The surface that this nanobody covered on Prp, the ribosomal processing cysteine protease from Entomoplasmatales, ran along a helix, a neighboring strand and the loops beside them. It was hydrophobic in the middle, with polar and acidic side chains around the rim.

Target sequence: MIKVKVKHESELIIQVEISGHAESGPYGQDLVCAAVSGITFGALNALDIHFSKDIDLEVLENKVIIKNKNLENQSLQTMLEMLKIQLSTIQSQYKQFIEIMEVY

Starting nanobody: EVQLLESGGGEVQPGGSLRLSCAASGFTLSDYIMSWYRQAPGKQREWVSVIFGRSIIGYAESVKGRFTISRDNAKNTLYLQMSSLRAEDTAVYYCARSYYDGPFFRVDSWGQGTLVTVKP

Here is the predicted structure of the unmutated complex.
Amino acid sequence: MIKVKVKHESELIIQVEISGHAESGPYGQDLVCAAVSGITFGALNALDIHFSKDIDLEVLENKVIIKNKNLENQSLQTMLEMLKIQLSTIQSQYKQFIEIMEVY
Amino acid sequence: EVQLLESGGGEVQPGGSLRLSCAASGFTLSDYIMSWYRQAPGKQREWVSVIFGRSIIGYAESVKGRFTISRDNAKNTLYLQMSSLRAEDTAVYYCARSYYDGPFFRVDSWGQGTLVTVKP
Repeated sequence: MIKVKVKHESELIIQVEISGHAESGPYGQDLVCAAVSGITFGALNALDIHFSKDIDLEVLENKVIIKNKNLENQSLQTMLEMLKIQLSTIQSQYKQFIEIMEVY
Repeated sequence: EVQLLESGGGEVQPGGSLRLSCAASGFTLSDYIMSWYRQAPGKQREWVSVIFGRSIIGYAESVKGRFTISRDNAKNTLYLQMSSLRAEDTAVYYCARSYYDGPFFRVDSWGQGTLVTVKP
């Protein structure tokens, strides 16, 4: 199961963590992996290009952690919310493969 | 045909440095996720470092601050600069090409490896 943790401070996203893996198996799991891959690595590339001074990207073997270092950057908040919404959109159709936890 | 050819391994004393190279052919290195792995005698192969995208880099905790991954896109070559080497860094080091698999990397091509020995 893919696990997404979204941490908030005062209604602003301060951290997004994406971990776990889809098991190789039924086509549904393969489709979920492909969707999550595009969303996650697309977001990492966009964040690195446009917000490199305002974020820390921690890439590990089985986990990605995105830390927001500038809560006053509204464009960064919009991009982080887009990431969350894209993951939630996939999760809504594939609830058994993706868990999203939001912490306020 | 995808080929990955590691070089630069050898024997070194503790605290020493080595630079590993991985010449890639059959694909454009900067279009892929590129990684270093290592396998110590009697142990499972473990991830060491990754580079992908414009400048996204990751390290295993055990090597963070001592190893530096880089690439030269004009030479289609991946590098691993190793410093402050320790006995536990003794392993065969492998260059790997990976593709995205959810939040993970899945290796689709391995090099043959280059041996690094850190003498006691």

In the starting model, the nanobody's CDR2 lay over target residues F41, L44 and V59 and reached D48 on the helix. CDR3 stretched from Prp's F41 toward C33 and H21, while framework residue W47 rested on Prp's L60 and E61. Every gain, loss and tie below is a computed estimate, as is every structure, and none was measured. Each mutant was made from the parent sequence, meaning the best design up to that point, and mutations always refer to the nanobody.

The first mutation, F52->V, shrank a CDR2 residue that sat against target F41, L44 and V59. It was predicted to be neutral, and the parent sequence stayed. Valine kept Prp's F41 and V59 but lost L44. The nanobody's V50 and I56 closed in on target V59, which may have compensated.

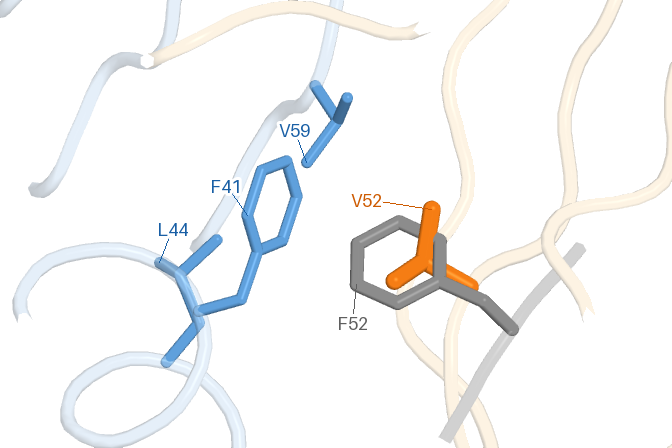
F52->V beside target F41, L44 and V59, with the old side chain gray, the new one orange and target residues blue. The close-ups each come from a single predicted structure, whose polar contacts are dashed; only those that persist from model to model count as bonds in the text.

R54->S, I56->L and Y59->F came together in CDR2. I56 had lain against Prp's L44, N45 and D48, while R54 grazed the helix and Y59 the strand. This mutant scored below the parent sequence. S54 hydrogen-bonded to target D48, and L56 traded target N45 for L57, but these contacts did not reveal which mutation was costly.

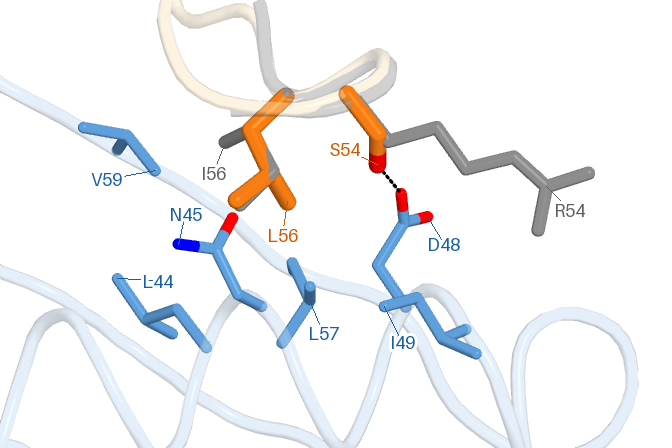
I56->L and R54->S near target L44, N45, D48 and L57.

In CDR3, P103->A replaced a proline that pressed on target I2, I18 and S19. The mutant was predicted to bind better and became the parent sequence. Alanine only brushed Prp's H21, C33 and S37, so added contact could not explain the gain. Proline restricts the backbone, and removing it may have let the loop settle more comfortably.

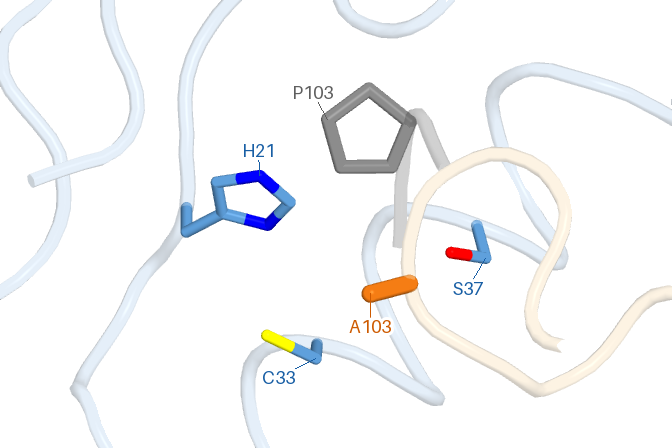
P103->A near target H21, C33 and S37, with the old binder laid onto the new pose.

The next mutant combined R54->M, G58->R and R106->L. In the parent sequence, R54 leaned on target I49, G58 skimmed target V59, and R106 in CDR3 met target Y27. It was expected to be a far weaker binder. The complex could not be modelled reliably, leaving no new contacts to interpret. An arginine in place of glycine might have crowded the strand, though either other mutation could have contributed.

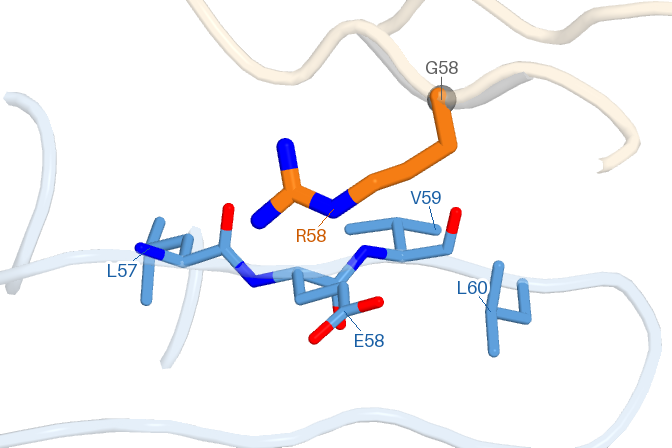
G58->R beside target L57, E58, V59 and L60, with the mutant laid onto the earlier design's pose.

F52->R put a charged side chain where the ring had covered target F41, L44 and V59. The change was predicted to be strongly deleterious. Arginine made a hydrogen bond to Prp's N45 but gave up the ring's packing, and I33 in CDR1 came off target F41. A polar bond was probably poor compensation on so greasy a patch.

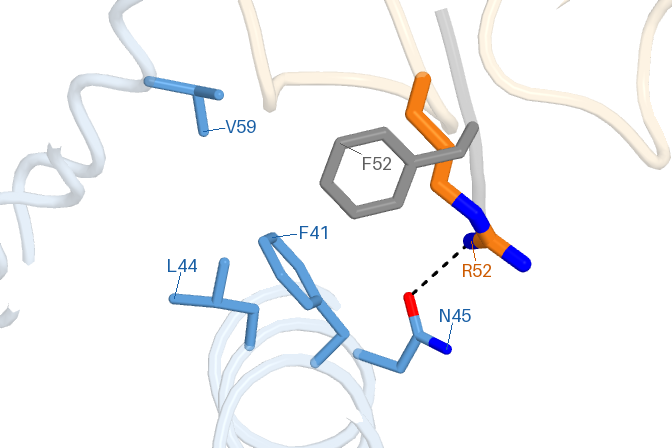
F52->R among target F41, L44, N45 and V59.

With R54->I, the arginine resting on target I49 became a branched hydrophobic residue. This mutant was predicted to bind more weakly. Isoleucine still met I49, so the contacts gave no clear cause. Losing a positive charge near Prp's acidic D48 was one possibility.

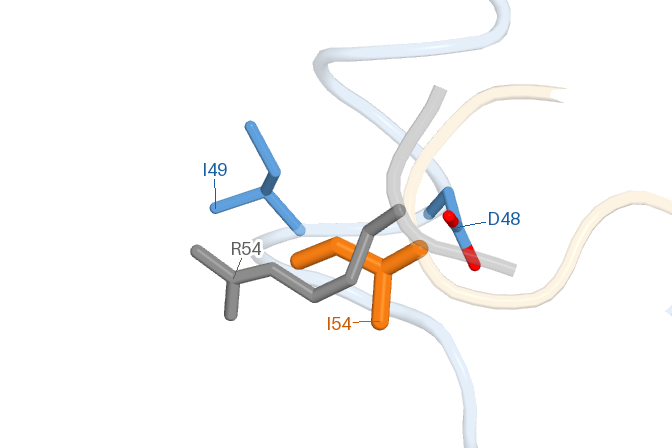
R54->I next to target D48 and I49.

I57->W enlarged a CDR2 residue that only grazed target V59. The mutant scored about level with the parent sequence and was not kept. Tryptophan made the same faint contact, suggesting that this side chain pointed mostly away from Prp.

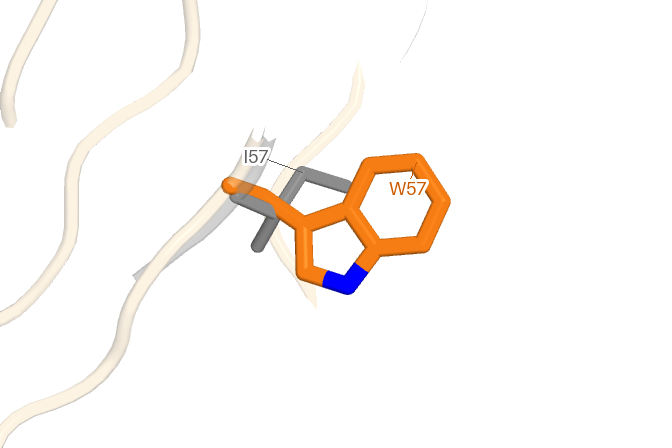
I57->W, with no target residue close enough to draw.

G53->T, I56->F and F104->E changed both loops at once. G53 had been at the edge of Prp's N45, I56 on its L44, D48 and L57, and F104 on its I18 and N62. The combination was predicted to bind far worse. F56 spread onto target L47, S52 and I55, while T53 and E104 made little contact. The nanobody shifted and its F52 left target F41, so new packing at the rim may have come at the center's expense.

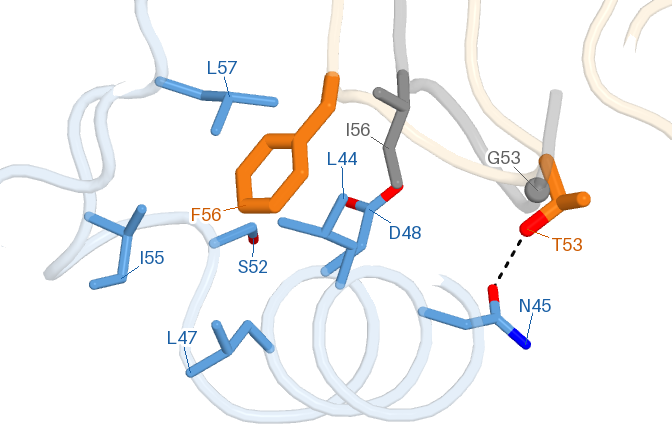
I56->F and G53->T with target L44, N45, L47, D48, S52, I55 and L57.

G102->Y added a ring to a CDR3 glycine whose backbone hydrogen-bonded to target S37. Its predicted effect was neutral, and glycine stayed. Tyrosine lost that bond and hardly reached Prp's S37 and F41, which suggested that the bond was dispensable and the ring added little.

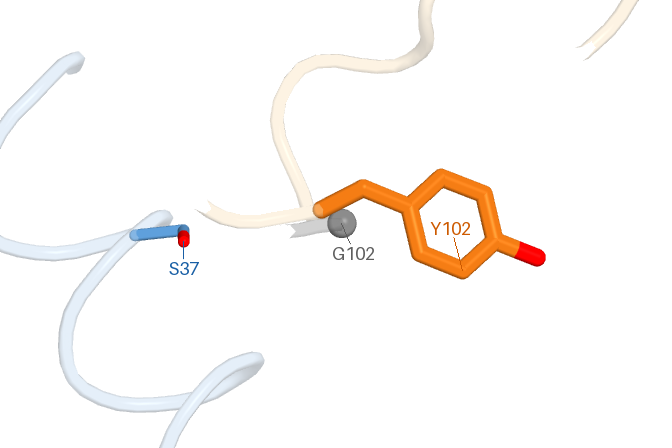
G102->Y beside target S37.

Another mutant carried I57->T, F104->L and F105->L. I57 had lightly touched Prp's V59, F104 had lain on its I18 and N62, and F105 on its F41, V59 and E61. The mutant was expected to be a stronger binder, and all three mutations were carried forward. T57 remained peripheral, L104 met target H21 and N62, and L105 formed a backbone-to-backbone hydrogen bond with target E61. The nanobody's Y100 bonded to the backbone of target L60 and its K64 paired with target E58, although S55 lost its bonds to target D48. Smaller side chains may have let CDR3 approach the strand, but no single mutation could be credited.

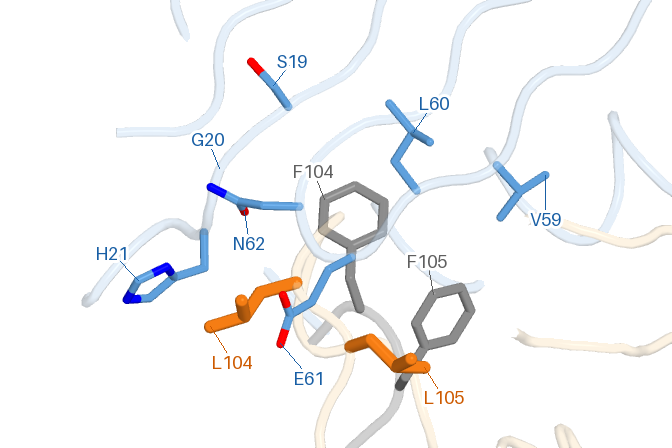
F104->L and F105->L near target H21, V59, L60, E61 and N62.

Y59->F, now on its own, removed a hydroxyl from a residue at the fringe of target V59 and L60. It was predicted to bind about as well as the parent sequence, which was retained. Phenylalanine sat just as loosely, so the hydroxyl apparently mattered little.

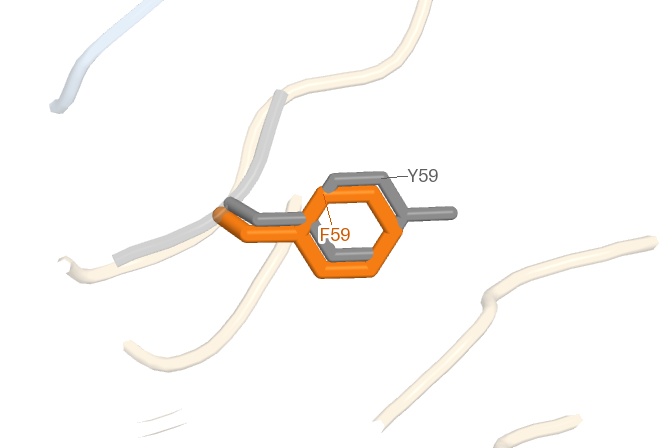
Y59->F, with no target residue near enough to be shown.

L105->K replaced the leucine that held target E61 through both packing and a backbone bond. The mutation was predicted to be beneficial and entered the parent sequence. The pose shifted, placing K105 against Prp's H21, D101 against A34, A103 against F41 and L104 against E61, while Y100 lost its bonds to target S37 and L60. Lysine formed no salt bridge, so the gain plausibly came from reseating the loop, with a long, polar-tipped side chain suiting the edge of the site.

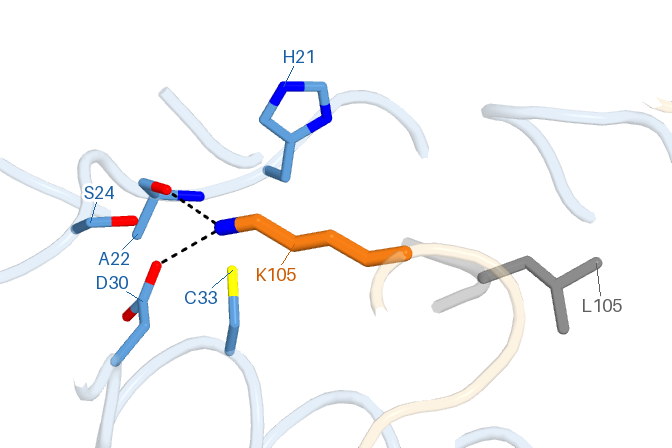
L105->K near target H21, A22, D30 and C33, with the old binder laid onto the new pose.

F52->L exchanged the ring on target F41, L44 and V59 for a smaller aliphatic group. This mutant scored far below the parent sequence. Leucine missed Prp's L44, and CDR3 lost the contacts of D101 with target A34 and A103 with target F41. Since valine had been tolerated in the starting design, the newer pose may have depended more on phenylalanine's reach.

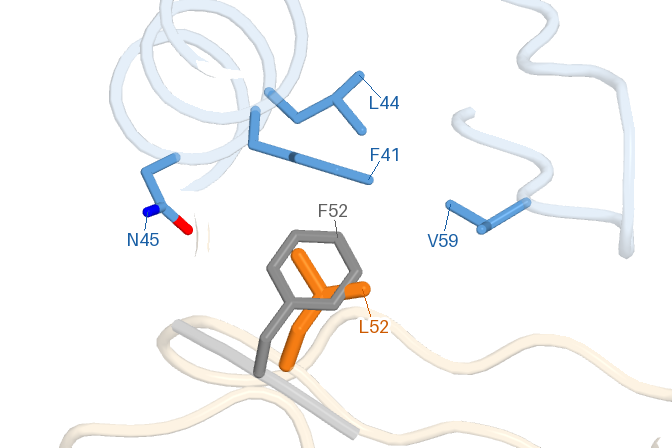
F52->L among target F41, L44, N45 and V59.

V50->Y, G53->Y and D101->H introduced three rings. V50 and G53 had made only glancing contact with target V59 and N45, respectively, and D101 had rested on target A34. Together the mutations were predicted to be highly deleterious. Y50 met Prp's V59 and bonded to its L57 backbone, Y53 met its N45, and H101 its H21. However, the nanobody moved, pulling W47 off target L60 and E61 and I56 off target L44. The extra bulk probably displaced existing packing.

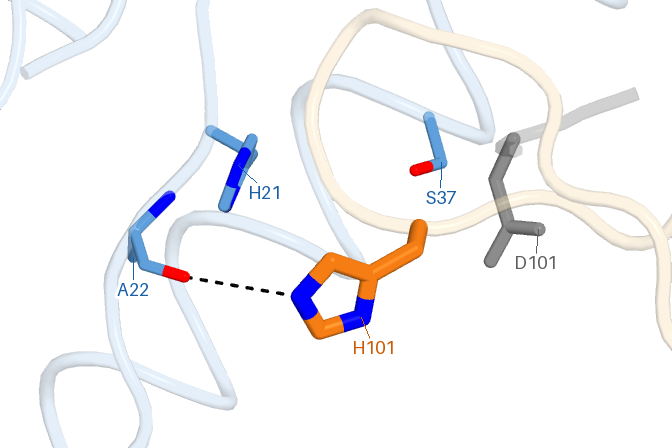
D101->H near target H21, A22 and S37, with the old binder laid onto the new pose.

F52->I placed a branched side chain where phenylalanine spanned target F41, L44 and V59. The mutant was predicted to bind much more weakly. Like leucine, isoleucine kept Prp's F41 and V59 but fell short of L44. This time the CDR3 contacts survived, pointing more directly to the ring's own packing as important in this parent sequence.

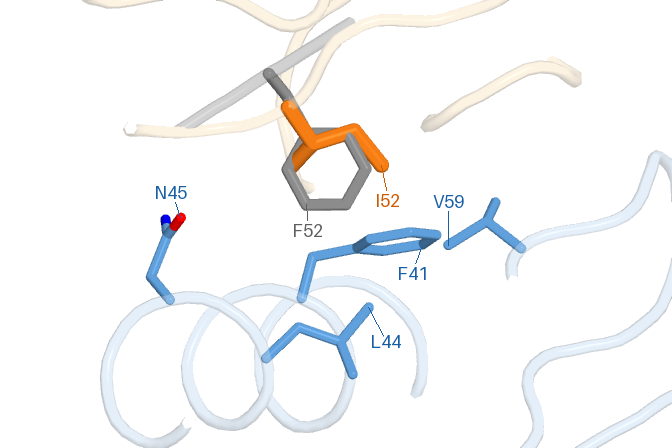
F52->I against target F41, L44, N45 and V59.

A103->P, L104->F and K105->F restored the starting CDR3, replacing residues that touched target F41, E61 and H21, respectively. The result was expected to be a much weaker binder. In a shifted pose, P103 returned to Prp's I18 and S19, F104 to its G20, H21 and N62, and F105 to its F41 and V59. I33 lost target F41 and D101 lost target A34. The stiffer, bulkier loop touched plenty of surface but seemed to seat the nanobody less well.

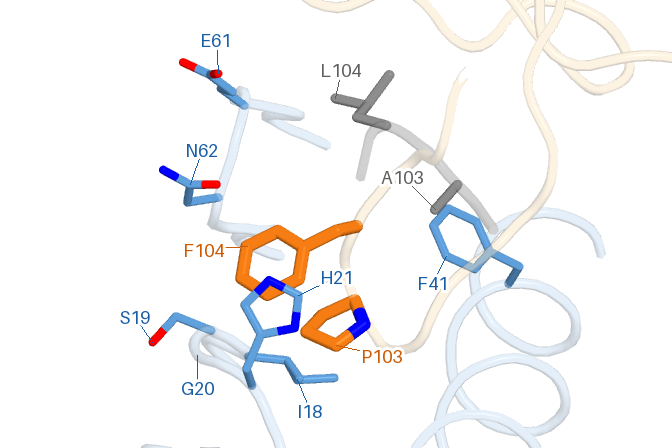
A103->P and L104->F near target I18, H21, F41 and E61, with the old binder laid onto the new pose.

R54->K altered an arginine that by now formed a salt bridge with target D48, bonded to that residue's backbone and lay against target I49. The mutant was predicted to bind far worse. Lysine kept only the I49 contact, and the pose shifted, taking I33 and A103 off target F41. Charge alone appeared insufficient, perhaps because arginine's flat guanidinium group can bridge acceptors that lysine cannot reach together.

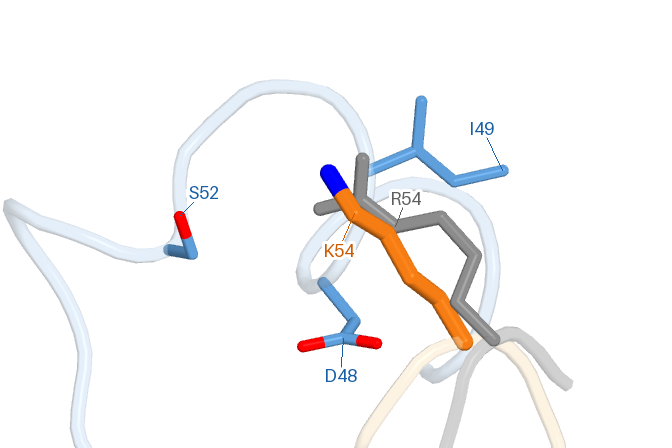
R54->K beside target D48, I49 and S52.

L104->K put a positive charge where leucine had leaned on target E61. It scored far below the parent sequence. Lysine did not pair with the glutamate and only skimmed Prp's H21 and N62. The nanobody shifted, losing contacts with target A34 and F41, so leucine's nonpolar packing may have been holding the loop in place.

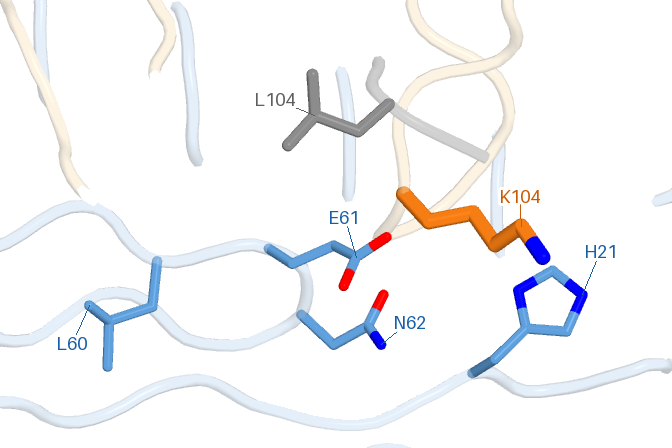
L104->K near target H21, L60, E61 and N62.

D101->S removed the charge from the CDR3 residue lying on target A34. The mutation was predicted to be neutral and was not adopted. Serine made only slight contact with Prp's C33, A34 and S37, implying that neither the aspartate's charge nor its packing was essential.

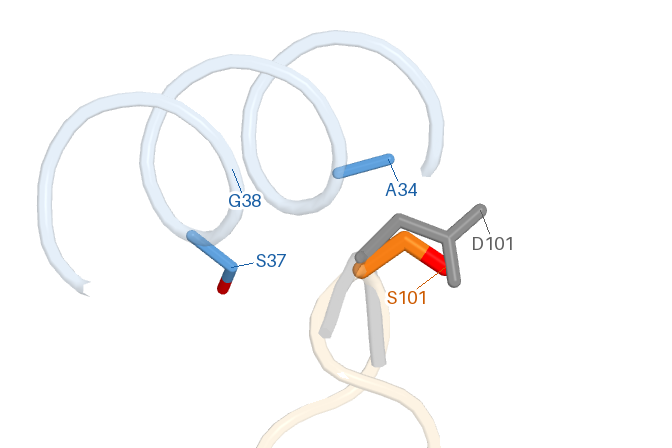
D101->S next to target A34, S37 and G38.

The best design overall carried I57->T, P103->A, F104->L and F105->K, the lysine arriving by way of leucine. It was predicted to bind far more tightly than the starting nanobody, and its interface was modelled with confidence.

Final nanobody: EVQLLESGGGEVQPGGSLRLSCAASGFTLSDYIMSWYRQAPGKQREWVSVIFGRSITGYAESVKGRFTISRDNAKNTLYLQMSSLRAEDTAVYYCARSYYDGALKRVDSWGQGTLVTVKP

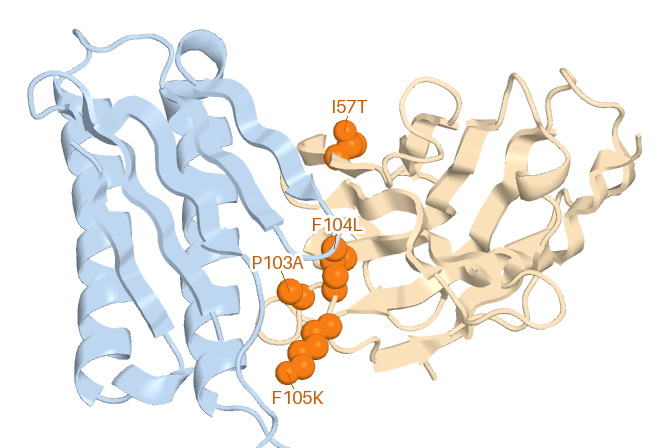
The final complex, with Prp pale blue, the nanobody pale orange and side chains that differ from the start as orange spheres.

The predictions favored a binder that surrounded Prp's F41, here with I33, F52, Y100 and A103. In the final pose, nanobody position 52 called for phenylalanine, which also reached target L44 and V59, and I56 extended that hydrophobic cover. At the acidic rim, arginine was preferred at position 54, facing target D48, while framework K64 paired with target E58 and W47 covered target L60 and E61. In CDR3, the favored pattern was a small residue at 103, leucine at 104 and lysine at 105. Nanobody positions 57, 59, 101 and 102 tolerated the single mutations tried.

The predictions argued against charge at position 52 or 104, a smaller side chain at 52 once CDR3 had been reseated, and proline followed by two aromatic rings at 103 to 105. Bulky residues at 50, 53 or 58 also deserved caution, though they appeared only in combinations. Hydrogen bonds from S55 to target D48 returned in several mutants predicted to bind far worse, so such bonds at the rim looked like a poor trade for snug packing around Prp's F41 and L44.